Designing a nanobody against a DUF86 domain-containing protein from Dyadobacter

Target sequence: MKNNLGDPERLAHILEAIENIEMFLQNMDFAEFEISKLHLSATERQLEIIGEATASISSDTKLKFPEIEWQPIKRFRNIIAHEYFGVSTQILWGVVRKELPTLKLQIQNAIDHLNR

Starting nanobody (numbered sequentially, not by an antibody scheme): QVQLQESGGGTVQPGGSLKLSCSAAPEPTIIIYGMGWFRQAPGQEREFVAGINWGDGKTYYADSVKGRFTISRDNAMNAVYLQMNSVKAEDTAVYYCAALAKRRDLGLLNLEVYWGQGTQVTVSS

Here is the predicted structure of the unmutated complex.
């Protein structure tokens, strides 16, 4: 049974990974991202960290923050690790530019709640 | 939920050919991003065989089938095909159709792989 004593730290790791992706892609457009093995690899690594930390979050904490899509985040990490369907750089770009900003706010809210 | 229907499995002699088909039921609320084939022999893990990206049509193959198998698609029918040529005994397996898809109203984090029930291919003399 995973206990919730480490959940604030796990949430902080998720937040840090999102912030790292934001920093890596600062002032970058899709055309630059698409051809950069460095930025692709760095971004994929951070998404893996997000998925691993998400998997370690206790059920108690997940129930407190149902707006966070815990299972999709965990499953998506597995999808990006396997390029069998040609998960395109467009999908990665869409996730980091269109999905992560909402997740970041949700994670920050969870951290703030647990620190009260 | 994506429902996948495979067909075309059966018994084939070494060196022969077989064509597998898979279709996804029409689901206006589902966006398909790719389809492909995996296989599983007894006592082995499920392994990738071939895939095709739904957006650009690029194809991907496991090394063990390159040059022998060809994947193709019919976008209008949400169907994918696997032409298996020059088959070998080691191609004997249950072949599973797979689709990478999500609900239209959900974000990309909701991509999932959906699986068919499988069709048996047996290569025997």
């Amino acid at each position: 049974m995973k206990n919730n004593l480490g959940d604030p730290e796990r949430l902080a790791h998720i937040l840090e990974a999102i912030e790292n992706i934001e920093m890596f892609l600062q002032n970058m457009d899709f055309a630059e991202f698409e051809i950069s093995k460095l930025h692709l690899s760095a971004t994929e690594r951070q998404l893996e960290i997000i998925g691993e930390a998400t998997a370690s979050i206790s059920s108690d904490t997940k129930l407190k923050f149902p707006e966070i899509e815990w299972q999709p985040i965990k499953r998506f990490r597995n999808i990006i690790a396997h390029e069998y369907f040609g998960v395109s750089t467009q999908i990665l770009w869409g996730v980091v530019r269109k999905e992560l900003p909402t997740l970041k706010l949700q994670i920050q809210n969870a951290i703030d709640h647990l620190n009260r | 939920q994506v429902q996948l229907q495979e067909s075309g499995g059966g018994t084939v002699q070494p060196g022969g050919s077989l064509k597998l088909s898979c279709s996804a039921a029409p689901e206006p609320t589902i966006i398909i991003y790719g389809m492909g084939w995996f296989r599983q022999a007894p006592g082995q893990e499920r392994e990738f065989v071939a895939g095709i990206n739904w957006g650009d049509g690029k194809t991907y193959y496991a090394d063990s089938v390159k040059g022998r198998f060809t994947i193709s698609r019919d976008n209008a029918m949400n169907a994918v095909y696997l032409q298996m040529n020059s088959v070998k005994a080691e191609d004997t397996a249950v072949y599973y159709c797979a689709a990478l898809a999500k609900r239209r109203d959900l974000g990309l984090l909701n991509l999932e792989v959906y699986w068919g029930q499988g069709t048996q291919v047996t290569v025997s003399s």

All structures and binding changes here are computed predictions, not laboratory measurements.

1. Were the binder to take on Gly34Val + Gly51Glu + Leu108Arg, the predicted result would be a large loss of binding. No reliable pose emerges. Originally, Leu108 in CDR3 rests on the target's helical Ile91, Gly94 and Val95, and its backbone hydrogen-bonds to target Glu99. Gly34 (CDR1) and Gly51 (CDR2) graze target Phe85 and Tyr84, respectively. Charge on a nonpolar patch or bulk in place of glycine could be responsible. The starting design remains the incumbent, our best so far.

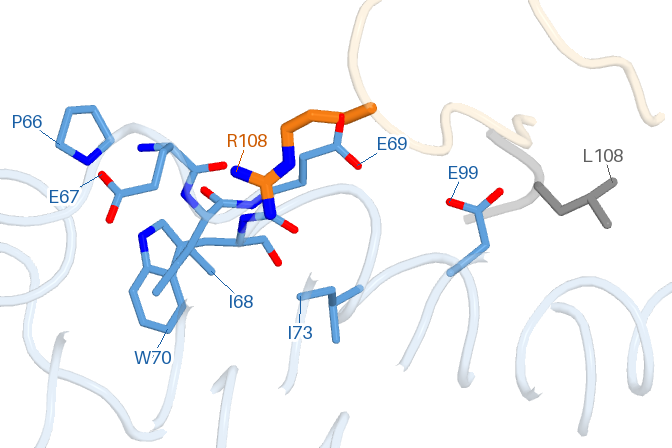
Leu108Arg near target Glu69, Ile73 and Glu99, with the mutant laid onto the earlier pose (old side chain gray, new one orange, target residues blue). Dashes in these pictures mark polar contacts in a single prediction; a bond that most other predictions lack is treated as absent in the text.

2. The binder with Gly107Pro is predicted to be comparable to the incumbent. In CDR3, Gly107 only brushes target Glu99, whereas proline packs against it, and binder Leu109 gains a backbone hydrogen bond to the same glutamate. The loop seems to tolerate a rigid residue here, but added contacts need not bring a benefit. The substitution is not kept.

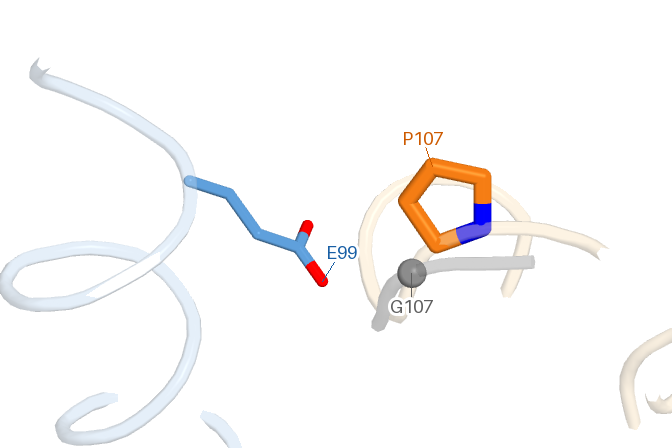
Gly107Pro beside target Glu99.

3. It seems that Leu109Phe, placed in the incumbent, is favorable to predicted binding. This CDR3 leucine lies against target Phe76, Val95 and Glu99. Phenylalanine keeps those partners and also reaches Pro72, Ile73 and Leu103, so the larger ring probably fills a mostly hydrophobic pocket between helices more completely. The gain comes even though binder Phe48 leaves target Tyr84 and binder Asn53 loses its hydrogen bond to the target's Gly86 backbone. This mutant becomes the incumbent.

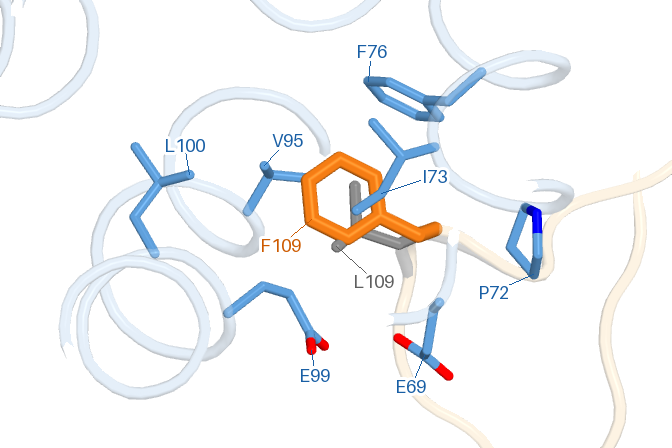
Leu109Phe among target Pro72, Ile73, Phe76, Val95 and Glu99.

4. With Leu100Arg + Asn110Leu, both in CDR3, the expected result is a large loss of binding. Binder Leu100 packs against target Ile79 and Phe85, while arginine retains only Phe85 and brings charge to a nonpolar area. At 110, leucine still touches target Pro72 but cannot make asparagine's hydrogen bond to Glu69. Either change may be costly, and the return of the binder's Phe48 and Asn53 contacts does not compensate. Both substitutions are dropped.

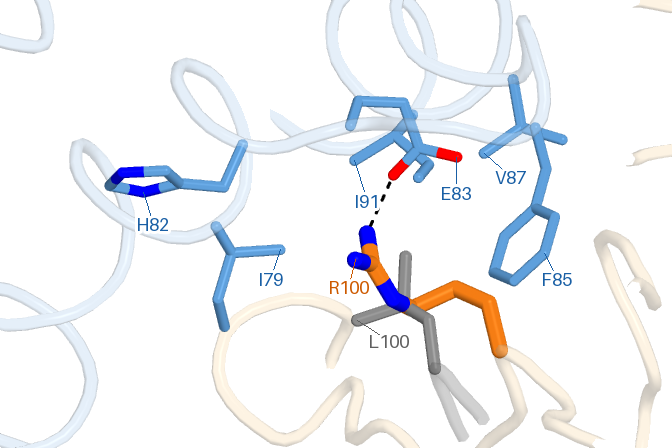
Leu100Arg near target Ile79, Phe85 and Ile91.

5. The binder with Leu108Ile + Phe109Tyr is a far weaker predicted hit than the incumbent, which stays. The model cannot place it with confidence, although both substitutions look conservative. Tyrosine may push a hydroxyl into the pocket lined by target Ile73, Phe76 and Leu103, while β-branched isoleucine may fit less well than leucine against Gly94 and Val95. We cannot separate the two effects.

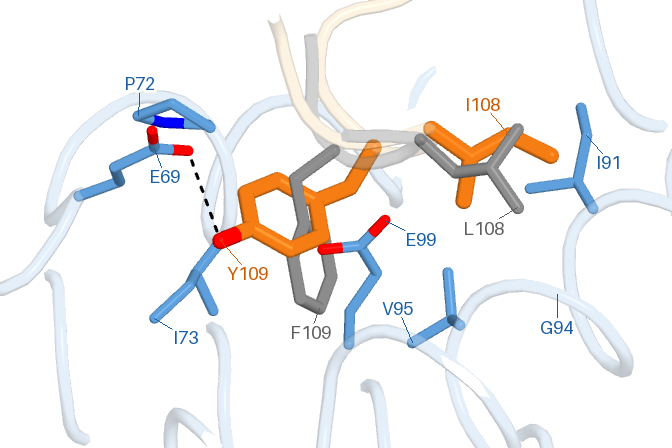
Leu108Ile + Phe109Tyr near target Pro72, Ile73, Gly94, Val95 and Glu99.

6. Gly36Ser + Tyr60Ile + Leu111Arg appears strongly unfavorable to modelled binding and is discarded. No dependable complex is obtained. In the incumbent, Gly36 (CDR1) skims target Phe85, Tyr60 (CDR2) covers Phe85 and Gly86, and Leu111 (CDR3) meets Ile91. Crowding Phe85, removing an aromatic partner and putting charge against Ile91 are all plausible causes.

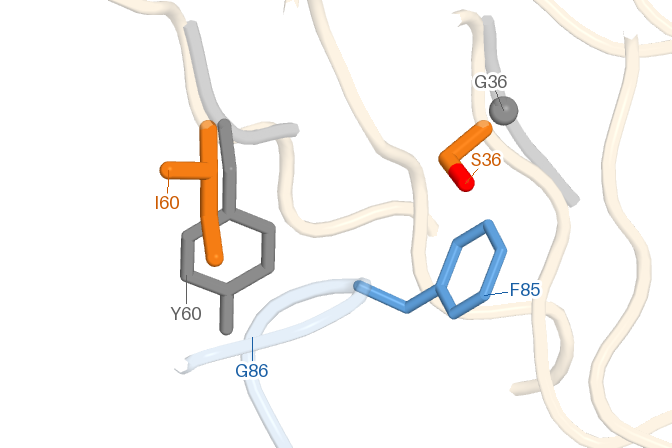
Tyr60Ile + Gly36Ser near target Phe85 and Gly86, with the mutant laid onto the earlier pose.

7. Were the binder to adopt Trp54Phe + Leu106Gly, the model would expect a loss of binding. Neither position 54 in CDR2 nor 106 in CDR3 touches the target consistently, before or after, and binder Phe48 even regains target Tyr84. Contacts do not explain this result, though glycine might loosen CDR3. The incumbent is unchanged.

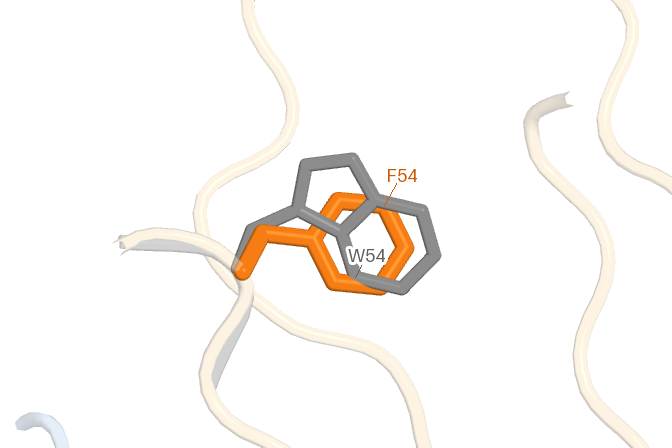
Trp54Phe, with the old binder laid onto the new pose and no target residue close enough to draw.

8. The binder with Tyr60Trp + Leu108Lys + Asn110Met is predicted to be a much weaker hit, so we keep the incumbent. Its pose is too uncertain to read. Tryptophan enlarges the side chain that sat on target Phe85 and Gly86, lysine puts a charge where leucine met Gly94 and Val95, and methionine removes the amide that bonded to Glu69. Any of these could contribute.

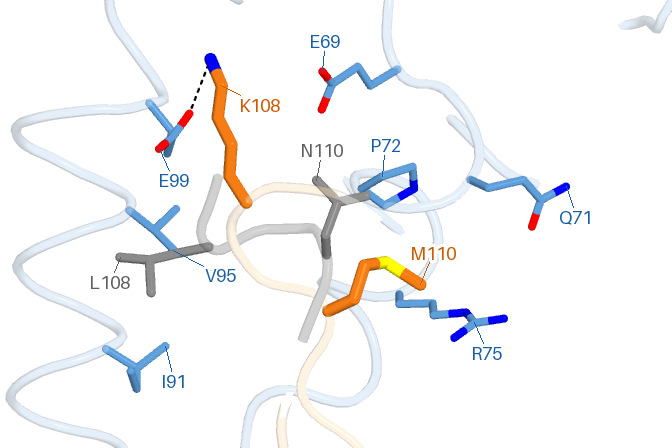
Leu108Lys + Asn110Met near target Glu69, Pro72, Val95 and Glu99.

9. It seems that Tyr33Trp + Leu108Arg is very unfavorable to predicted binding, and the pair is set aside. Again there is no trustworthy pose. Tyr33 in CDR1 leans on target Ile91, where tryptophan may be too bulky. A positive charge at 108 might be expected to suit target Glu99, but leucine's hydrogen bond there uses its backbone, while its side chain probably serves the nonpolar helix face. Every replacement of Leu108 so far accompanies a large predicted loss, though none is made alone.

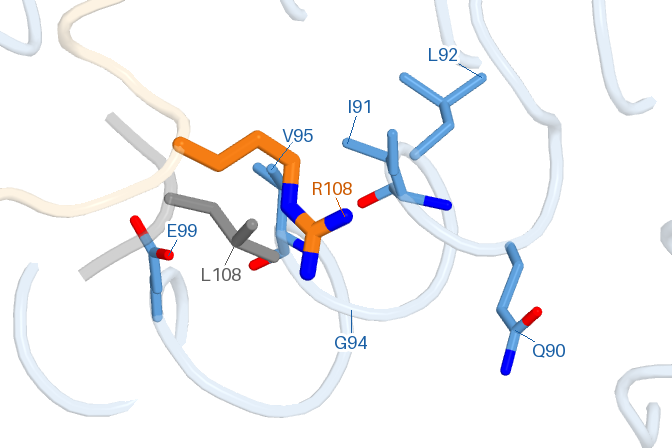
Leu108Arg near target Ile91, Gly94, Val95 and Glu99.

10. If the binder takes on Ala99Val + Gly107Leu, both in CDR3, the computed result is a loss of binding. Valine gives up alanine's faint contact with target Phe85, while Leu107 packs against target Glu69 and Glu99. The binder's Phe48 and Asn53 contacts return, and Phe109 adds a backbone hydrogen bond to Glu99. These gains do not explain a decline; perhaps leucine is a poor neighbor for carboxylates, or valine distorts the loop's base. Neither is kept.

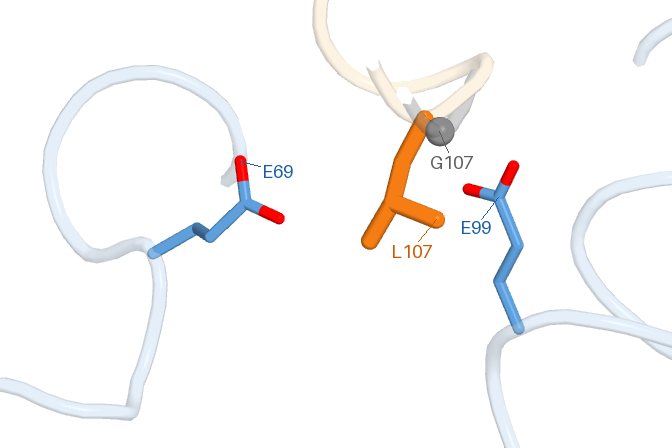
Gly107Leu beside target Glu69 and Glu99.

11. The binder with Asn110His is a comparable hit to the incumbent in the prediction. Histidine preserves the hydrogen bond to target Glu69 and the packing on Pro72, and also rests against Glu69. Since both side chains can donate a hydrogen bond, that ability may matter more here than shape. Asparagine stays.

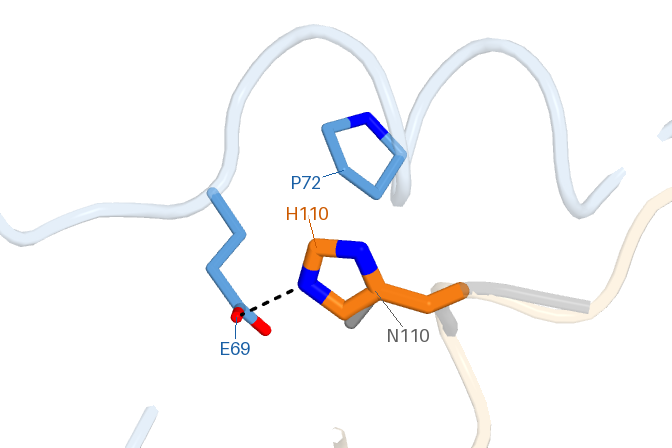
Asn110His beside target Glu69 and Pro72.

12. Leu100Val, placed in the incumbent, seems inconsequential for modelled binding and is not adopted. The shorter side chain keeps target Phe85 but no longer reaches Ile79, so that contact appears dispensable. This informs mutant 4, which also loses it: the likelier causes there are arginine's charge or size, or the change at 110.

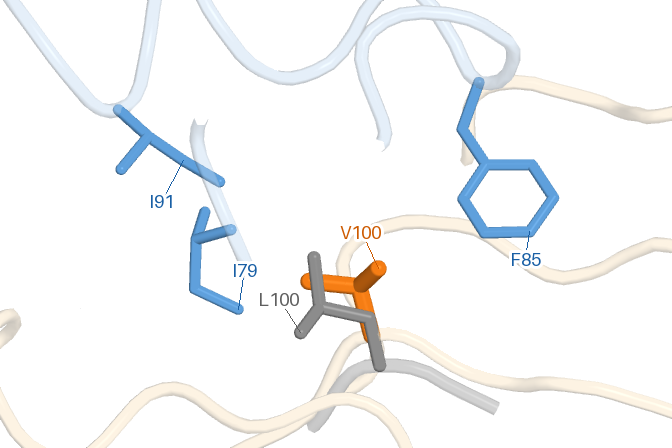
Leu100Val near target Ile79, Phe85 and Ile91.

13. Were the binder to take on Ile52Tyr + Asn53Gly, the predicted result would be an improvement in binding. Position 52 in CDR2 has no lasting target contact as either residue. Asn53 only grazes target Gly86 and Ser88 in the incumbent, and glycine loses even that. The contacts offer no explanation, although the pair may help CDR2 adopt a suitable shape. Both substitutions enter the new incumbent.

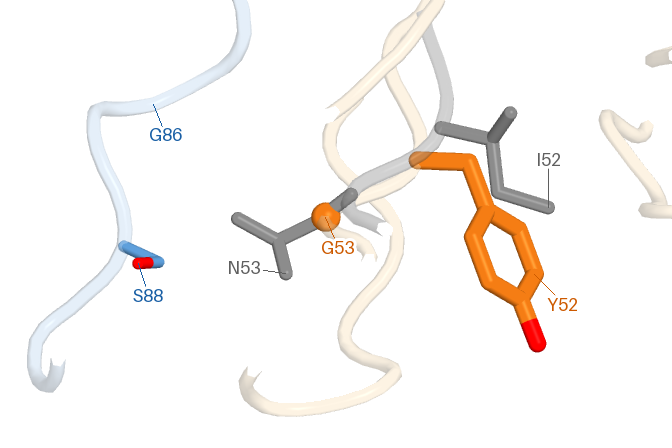
Ile52Tyr + Asn53Gly near target Gly86 and Ser88.

14. The binder with Gly57Asn + Ala98Asn is expected to be about as strong a hit as the incumbent, which stays. Position 57 in CDR2 remains out of steady contact. In CDR3, Ala98 packs on target Phe85, whereas asparagine merely brushes Tyr84. Binder Tyr60 also loses target Gly86, and binder Val113 loses Phe85, suggesting that packing around this target loop has some latitude.

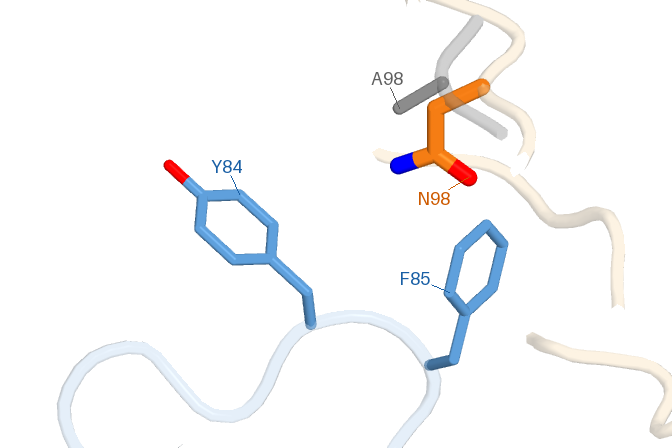
Ala98Asn beside target Tyr84 and Phe85.

15. It seems that Ile30Phe + Gly34Ala + Ala98Asn is favorable to predicted binding. Position 30 in CDR1 makes no steady contact either way, but Ala34 now packs on target Phe85. Asn98 leaves Phe85 to pack against and hydrogen-bond with Tyr84. Binder Leu100 shifts from target Ile79 and Phe85 to Tyr84 and Gly86, and binder Tyr60 releases Gly86. Alanine's methyl may replace the packing lost at 98, while fitting where mutant 1's valine perhaps could not. Mutant 14 suggests that Asn98 depends on its context, but no substitution here is isolated. All three are kept.

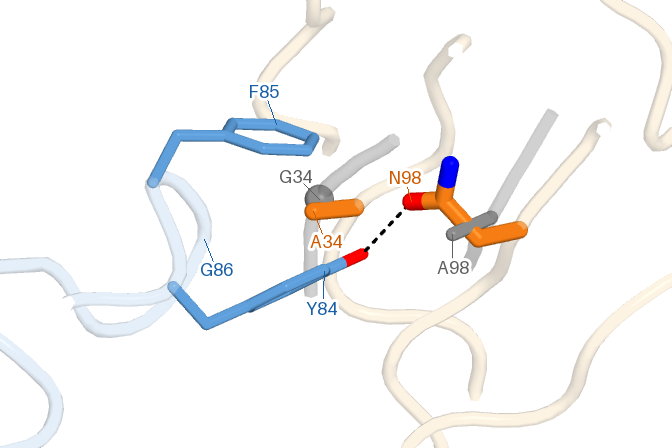
Ala98Asn + Gly34Ala beside target Tyr84, Phe85 and Gly86.

The best design overall is mutant 15, carrying Ile30Phe + Gly34Ala + Ile52Tyr + Asn53Gly + Ala98Asn + Leu109Phe. Its interface is modelled with confidence, and its predicted binding is far better than that of the starting design.

Final sequence: QVQLQESGGGTVQPGGSLKLSCSAAPEPTFIIYAMGWFRQAPGQEREFVAGYGWGDGKTYYADSVKGRFTISRDNAMNAVYLQMNSVKAEDTAVYYCNALAKRRDLGLFNLEVYWGQGTQVTVSS

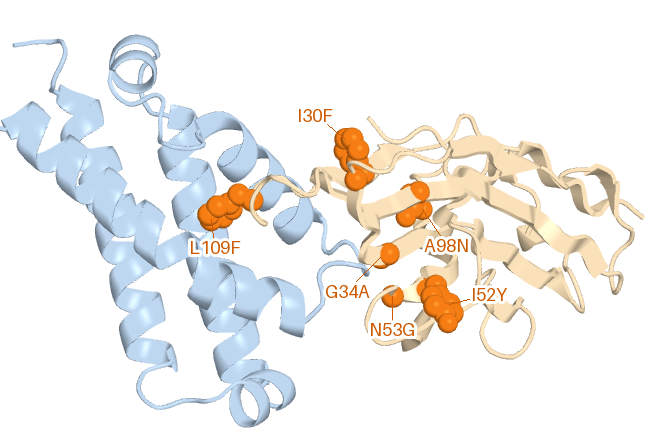
The final complex, with the target pale blue, the binder pale orange and side chains that differ from the start as orange spheres.

What does this target want from a binder? On its helices, the predictions favor hydrophobic side chains from CDR3. The clearest case is phenylalanine at 109, the only improvement traced to a single substitution, which ends up among target Pro72, Ile73, Phe76, Val95, Glu99, Leu100 and Leu103. Beside it, binder Leu108 covers target Gly94 and Val95, and binder Leu111 and Tyr33 meet Ile91. Polar partners border this patch: a hydrogen-bond donor at 110 (asparagine or histidine) for target Glu69, the backbone of 108 for Glu99, and binder Glu112, never varied, in a salt bridge with Arg75.

At the target's Tyr84–Phe85 loop, the favored arrangement surrounds Phe85 with binder Phe38, Phe48, Tyr60 and a small Ala34. Binder Asn98 hydrogen-bonds to Tyr84, with nonpolar support from binder Leu100 and Val113. The predictions also favor Tyr52 with Gly53, although neither makes a steady contact.

They argue against positive charge at binder positions 100, 108 and 111, nonpolar replacements at 110, tyrosine at 109, and changes to Tyr33, Tyr60 or Leu108. Each warning comes from combined substitutions, so each is provisional.